A methionine lies at the heart of this binding site, one of several along a mostly helical surface bordered by arginines and glutamates. The target is a guanylate kinase-like domain-containing protein from Cytomitobacter, and the binder is a 68-residue minibinder that meets it with two helices and their connecting loop. Every structure and outcome here is a computed view of the interface, with nothing measured at the bench.

Target sequence: MISMKKIVVLVGPSGSGKTSLANALSSKGFYKPVTCTTRCKRHNEKNGIDYFFISEEEFINKKYNQELVDYDYVFGTWYGVERAEFQKNDSNIVMPATFKGVSNLKSHFDNVRSVFLNPPNENVLMERMRERMMCEKLINDRILNIRDEMRNMEKCDYVISTDQDLDASCTDLERILCLKNF

Starting binder: SEEDREIDREFDRMLEDLEERLDRAARRLAENAGAEGPNEADLREVVRILNDHGRVLLAQVRWRRARQ

A model of the two together, with the target as the first chain:
Amino acid sequence: MISMKKIVVLVGPSGSGKTSLANALSSKGFYKPVTCTTRCKRHNEKNGIDYFFISEEEFINKKYNQELVDYDYVFGTWYGVERAEFQKNDSNIVMPATFKGVSNLKSHFDNVRSVFLNPPNENVLMERMRERMMCEKLINDRILNIRDEMRNMEKCDYVISTDQDLDASCTDLERILCLKNF
Amino acid sequence: SEEDREIDREFDRMLEDLEERLDRAARRLAENAGAEGPNEADLREVVRILNDHGRVLLAQVRWRRARQ
Repeated sequence: MISMKKIVVLVGPSGSGKTSLANALSSKGFYKPVTCTTRCKRHNEKNGIDYFFISEEEFINKKYNQELVDYDYVFGTWYGVERAEFQKNDSNIVMPATFKGVSNLKSHFDNVRSVFLNPPNENVLMERMRERMMCEKLINDRILNIRDEMRNMEKCDYVISTDQDLDASCTDLERILCLKNF
Repeated sequence: SEEDREIDREFDRMLEDLEERLDRAARRLAENAGAEGPNEADLREVVRILNDHGRVLLAQVRWRRARQ
């Protein structure tokens, strides 16, 4: 039977530093699950490290065989994470996700903890909005999505401040989750 | 308590004010955007209001949890 380690899910809007914090925690002994994707691998990416790059047929088969604990279709590309990624070892797990991803994981596991990252980094958020506005007319939808994601703060088990350096954020996360063995 | 409800309503009023300001700032951003992208000052204002909204929301969430 797989041990009852903690699965820590980082939630927050674009620019909140979810990926950076997940990577920092991974270097401190957390396991970061590798996501499956149907998009093409880039030259600087490695299969099994950055993603599992699979065909759309393989992805759909995993989905119907209930091998994915979370999945989404984003701009013509499937993304999903396999149950097996949560069973590889006894390490605590960290991953970024939407709040929908938190709900999906809680339907599969009892040991899920959600942590909302606040606030978004202003420079990263400005860059993301610049990029999107070059391609779209309806900036209001982007702003509403950010506002709505902020309302998910109340639904998360914990909130941490990211208005501090990355190591301090790691320390705060470990403290509020009572994770002392790393 | 009635004092607790009054404090919670004050947070709601602050959030409502920020949301109205966000709506106005978002309209300016959309109206002033050109082919080269958004007006930088308009974008910065939207982002600043979003962060202020997040700070007030965090304060409300922490206050509510402390009351449990």

Each trial mutates the incumbent, the best binder so far, and is judged against it. Mutations carry forward only when they improve on it.

## Trial 1: Two charged positions

Is predicted binding gained or reduced with E19D+R65A? It is greatly reduced. In the incumbent, E19 on helix 1 packs against target R147 and forms a salt bridge with target R151, while R65 on helix 2 hydrogen-bonds to the target backbone at E154, C156 and D157. Aspartate has less reach and alanine has no side-chain donor, so either could explain why the variant finds no reliable pose.

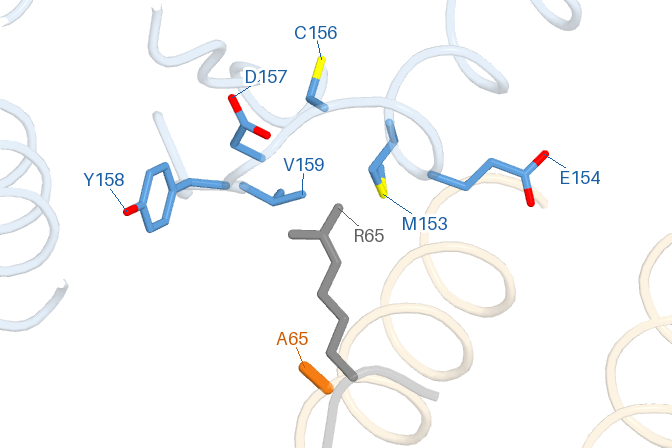
R65A is shown with the old side chain gray, the new one orange and target residues, including E154, C156 and D157, blue. These views use one predicted model apiece and draw its polar contacts as dashes; the discussion ignores those that don't recur across predictions.

## Trial 2: Methionine on helix 1

Is E19M predicted to be better, worse or a tie? Far worse, with no dependable placement on the target. Methionine has roughly the length of binder E19 but no charge, which suggests that the salt bridge to target R151 matters.

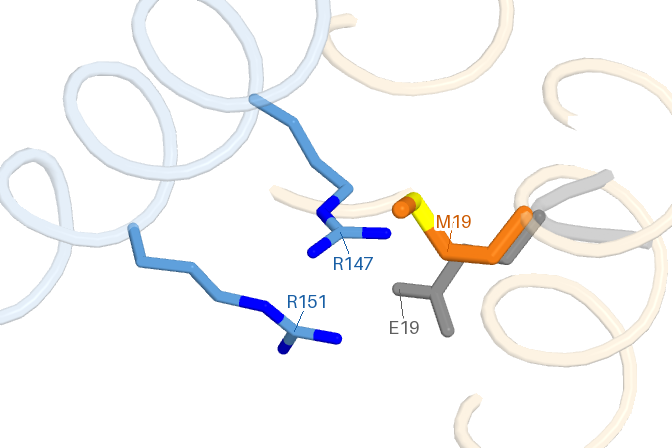
E19M is overlaid on the earlier pose beside target R147 and R151.

## Trial 3: Early in helix 2

Does L43R make the modelled binder stickier? No, far less sticky. Binder L43 nestles against target M126, M129 and R130. The variant has no trustworthy pose, plausibly because a charged group loses its water among methionines and is repelled by the target arginine.

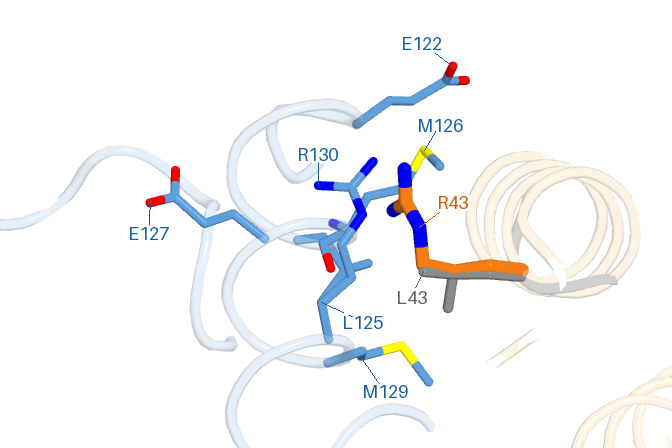
L43R is laid onto the earlier pose near target M126, M129 and R130.

## Trial 4: Along helix 2

Is V47I+H53F tolerated without loss of predicted affinity? Yes, it even improves, and this variant becomes the incumbent. Binder I47 meets target E122, L125 and M126, as valine does. Where binder H53 only grazes target R147 and R151, F53 rests against both and against target M150. Elsewhere, binder E19 adds a salt bridge to target R147, while binder L43 and L57 lose their packing on target R130 and R151, respectively. Extra buried nonpolar surface probably helps, though neither mutation can be credited alone.

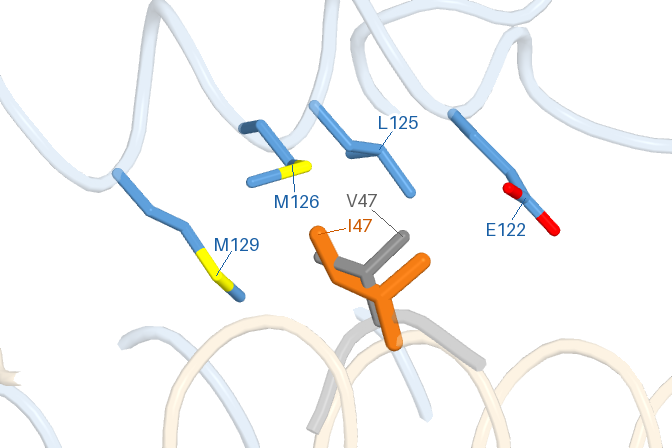
V47I appears with target E122, L125, M126 and M129.

## Trial 5: A glycine in helix 2

Does G54R raise or lower expected binding? It lowers it sharply. Binder G54 lies just within reach of target N118, M150 and M153. There is probably too little room here for arginine, and no credible complex emerges.

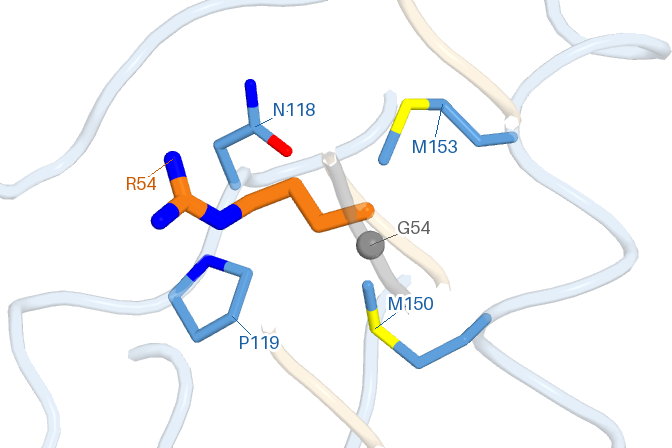
G54R is drawn among target N118, P119, M150 and M153.

## Trial 6: One turn apart

Which describes the prediction for I47F+N51Q: better, worse or tied? Worse by a wide margin, with the pose left uncertain. Binder I47 fits against target E122, L125 and M126, and binder N51 hydrogen-bonds to that same glutamate. The ring may crowd the patch, or the longer amide may misplace the bond.

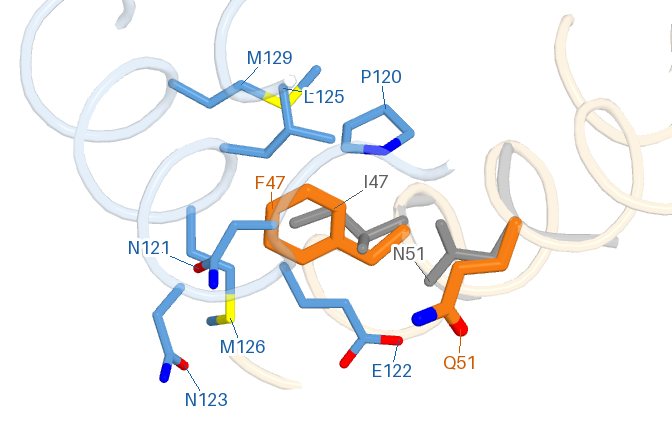
I47F+N51Q is superimposed on the earlier pose by target E122, L125 and M126.

## Trial 7: One on each helix

Is the binder expected to be stickier with R27Q+V46I? No, less sticky. Binder R27 brushes target N140, whereas Q27 has no lasting contact, and binder I46 keeps valine's partner, target I143. Binder E40 picks up target M126, and binder P38 stops packing against target R130. These small shifts do not clearly explain the decline.

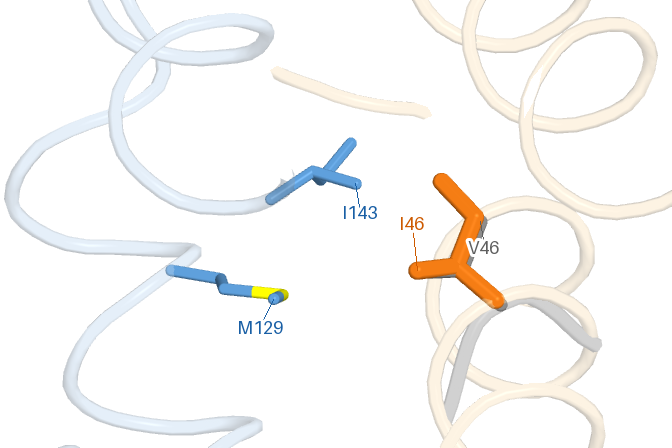
V46I is shown beside target M129 and I143.

## Trial 8: A ring and an amide

Can the binder take E19F+L43N without losing computed affinity? No, the loss is large and no convincing pose remains. Phenylalanine cannot make binder E19's salt bridges to target R147 and R151, and asparagine puts a polar group where binder L43 touches target M126 and M129. Either mismatch could be responsible.

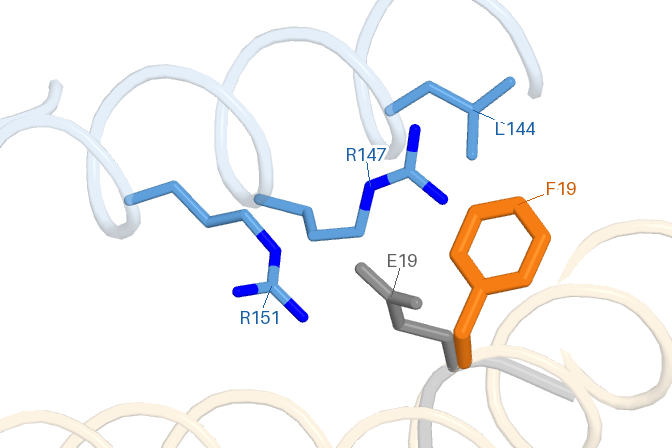
E19F is overlaid on the earlier pose near target L144, R147 and R151.

## Trial 9: Lysine and methionine

Is modelled binding gained or reduced with E40K+F53M? Neither; it is about unchanged, so the incumbent stays. Binder K40 trades glutamate's salt bridge with target R130 for packing against target M126. Binder M53 retains only target R147 from the ring's partners, but binder I47 gains target M129 and binder L50 gains target R147. The new packing may offset the losses.

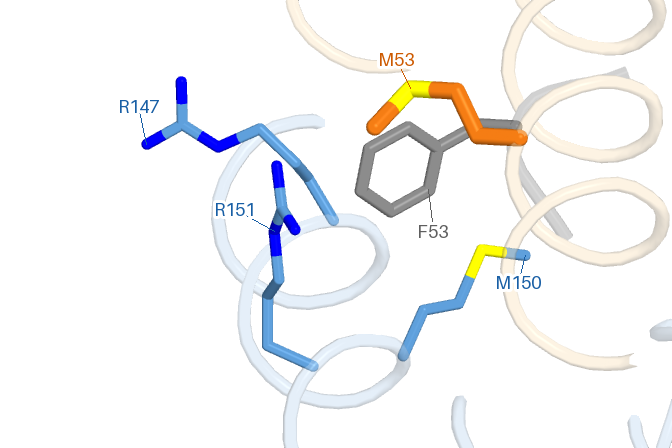
F53M appears with target R147, M150 and R151.

## Trial 10: Two glutamines

Does R44Q+G54Q come out better, worse or level in the prediction? Much worse, without a reliable pose. Binder R44 leans on target M126 but sits near the like charge of target R130, so replacing it could cut either way. Crowding at binder G54 would fit both this result and G54R, though this pair does not isolate it.

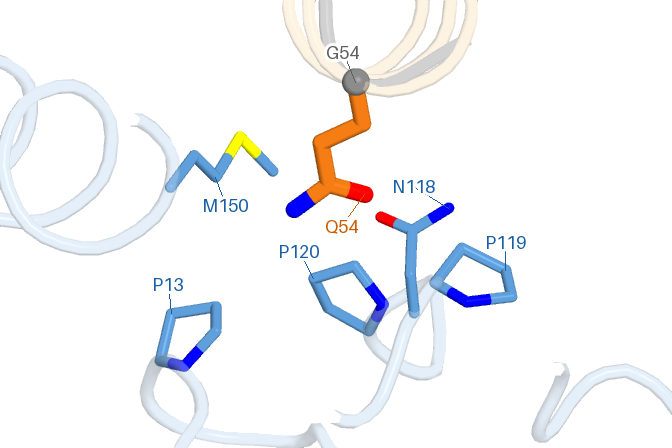
G54Q is laid onto the earlier pose near target N118, P119 and M150.

## Trial 11: One larger, one smaller

Does D23Y+V46A make for a stickier binder in the model? No, a much less sticky one, whose placement is unresolved. Binder D23 skims target L144 and R147, and binder V46 rests on target I143. Tyrosine may be too bulky, or alanine may leave a gap over the isoleucine.

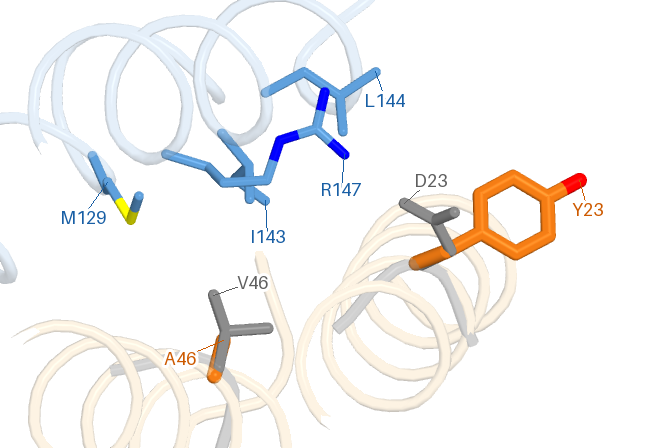
D23Y+V46A is superimposed on the earlier pose by target I143, L144 and R147.

## Trial 12: Neighbours on helix 1

Does predicted affinity survive E19R+L22I? No, it falls steeply, and no dependable complex results. Binder R19 puts a positive charge where glutamate pairs with target R147 and R151, so repulsion is a likely cause. Isoleucine's branching could also disturb the fit binder L22 has against target I143 and R147.

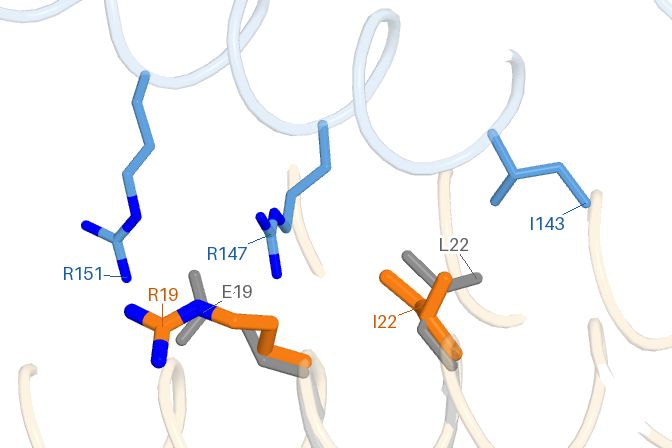
E19R+L22I is overlaid on the earlier pose with target I143, R147 and R151.

## Trial 13: An alanine in helix 1

Is computed binding gained or reduced with A26L? It is gained, and L26 joins the incumbent. Binder A26 touches target I143, whereas leucine reaches target N140 and L144. Binder L50 adds target I143 and R147, binder P38 shifts its packing from target R130 to I139, and binder F53 loses target R151. The larger side chain probably covers more of this target helix's nonpolar face.

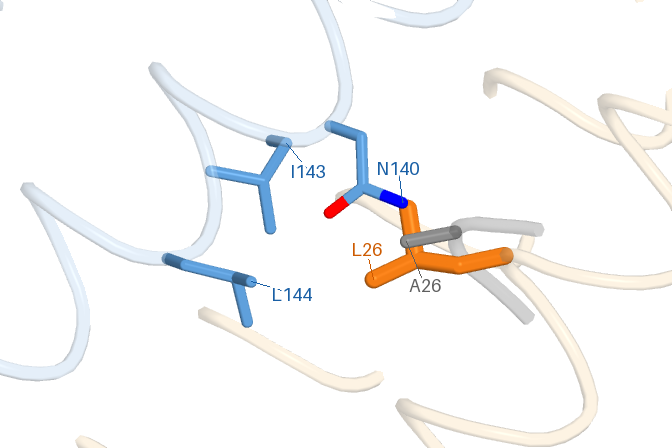
A26L is drawn beside target N140, I143 and L144.

## Trial 14: Glutamine and tyrosine

Is E40Q+L58Y a predicted win, loss or tie? Roughly a tie, so neither mutation is kept. Binder Q40 replaces the salt bridge to target R130 with a hydrogen bond and loses target M126. Binder Y58 keeps leucine's contacts with target M153 and V159 while exchanging target S161 for I160. Similar interactions seem to stand in for the old ones.

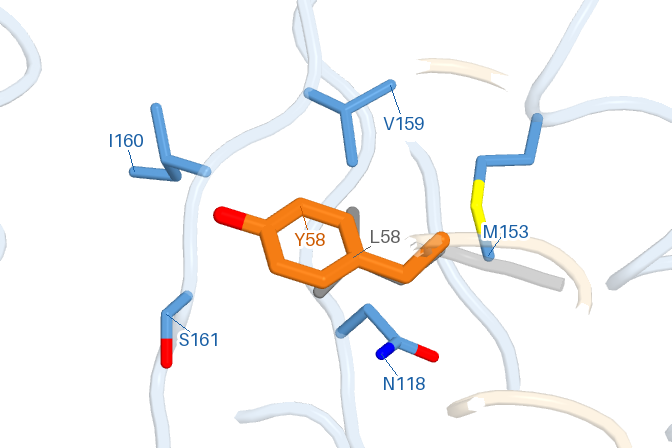
L58Y appears among target M153, V159, I160 and S161.

## Trial 15: Asparagine and arginine

Does E40N+L57R make the modelled binder stickier? Yes, and both mutations carry forward. Binder L57 packs against target M150 and M153. Arginine gives up the first, but lies along target R151, hydrogen-bonds to its backbone and forms a salt bridge with target E154. Binder N40 keeps target M126 and holds target R130 by a hydrogen bond in place of a salt bridge. Binder R48 also pairs with target E122, and binder F53 regains target R151. Arginine's nonpolar stem and charged tip appear to suit this mixed surface, although the gain belongs to the pair.

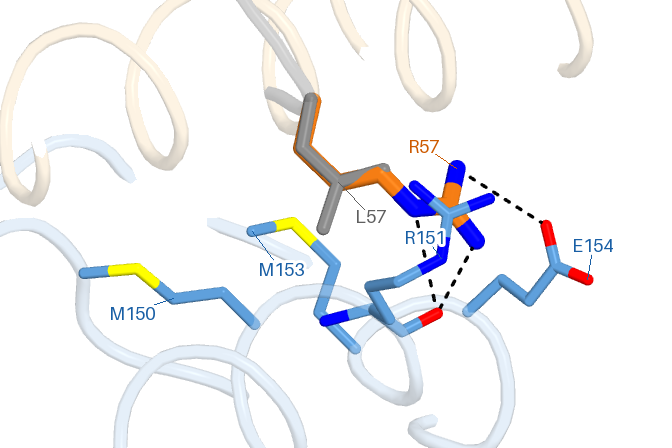
L57R is shown with target M150, R151, M153 and E154.

## Trial 16: Around the loop

Is P38W+R44M tolerated with expected affinity intact? No, much is lost, and the pose becomes uncertain. Binder P38 sits against target E136 and I139 while its backbone hydrogen-bonds to target R130, and binder R44 contacts target E122 and M126. Tryptophan may reshape or crowd the loop, and methionine removes a positive charge beside a target glutamate. Either could contribute.

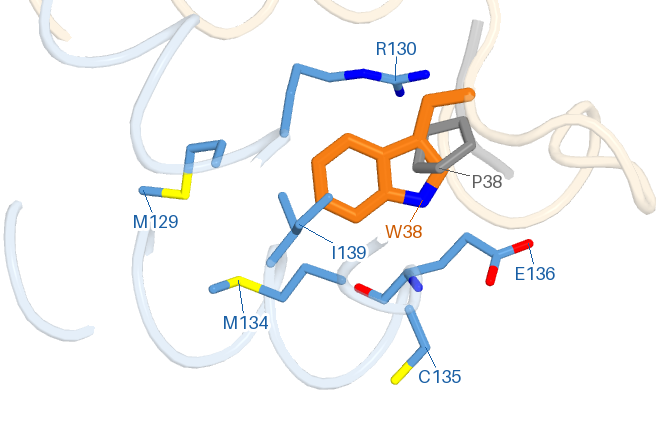
P38W is laid onto the earlier pose near target R130, E136 and I139.

## What the target wants

The best design carries A26L+E40N+V47I+H53F+L57R and is predicted to bind far better than the start, with a confidently modelled interface.

Final binder: SEEDREIDREFDRMLEDLEERLDRALRRLAENAGAEGPNNADLREVIRILNDFGRVRLAQVRWRRARQ

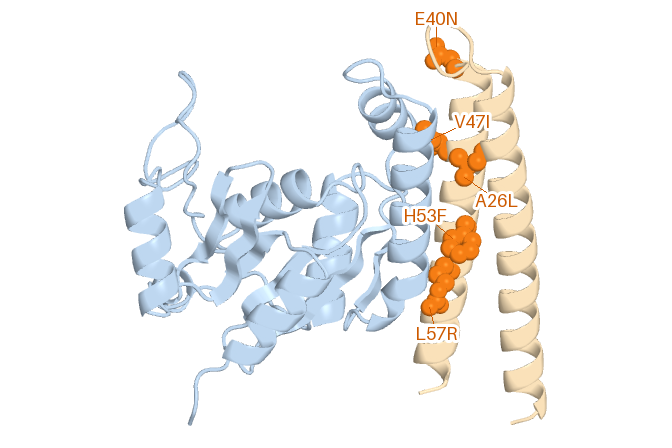
The whole final complex shows the target pale blue, the binder pale orange and side chains that differ from the start as orange spheres.

The predictions favor a nonpolar strip across both binder helices. L22, L26, V46 and L50 gather around target I143, binder L43 and I47 cover target M126, binder F53 meets target M150, and binder L58 and V61 rest on target M153 and V159. Of the retained mutations, only A26L is shown to help by itself.

Around that strip they favor complementary polar groups: glutamate at binder position 19 for target R147 and R151, arginines at 57 and 64 for target E154, and arginine at 65 for the nearby target backbone. Binder position 40 looks permissive, and methionine at 53 and tyrosine at 58 are each tolerated within a pair.

The clearest things to avoid in the binder are removing the charge of E19 and putting arginine at L43 or G54. Paired mutations suggest, less firmly, keeping position 43 nonpolar, leaving G54 and P38 alone, retaining valine at 46 and avoiding an aromatic ring at 47.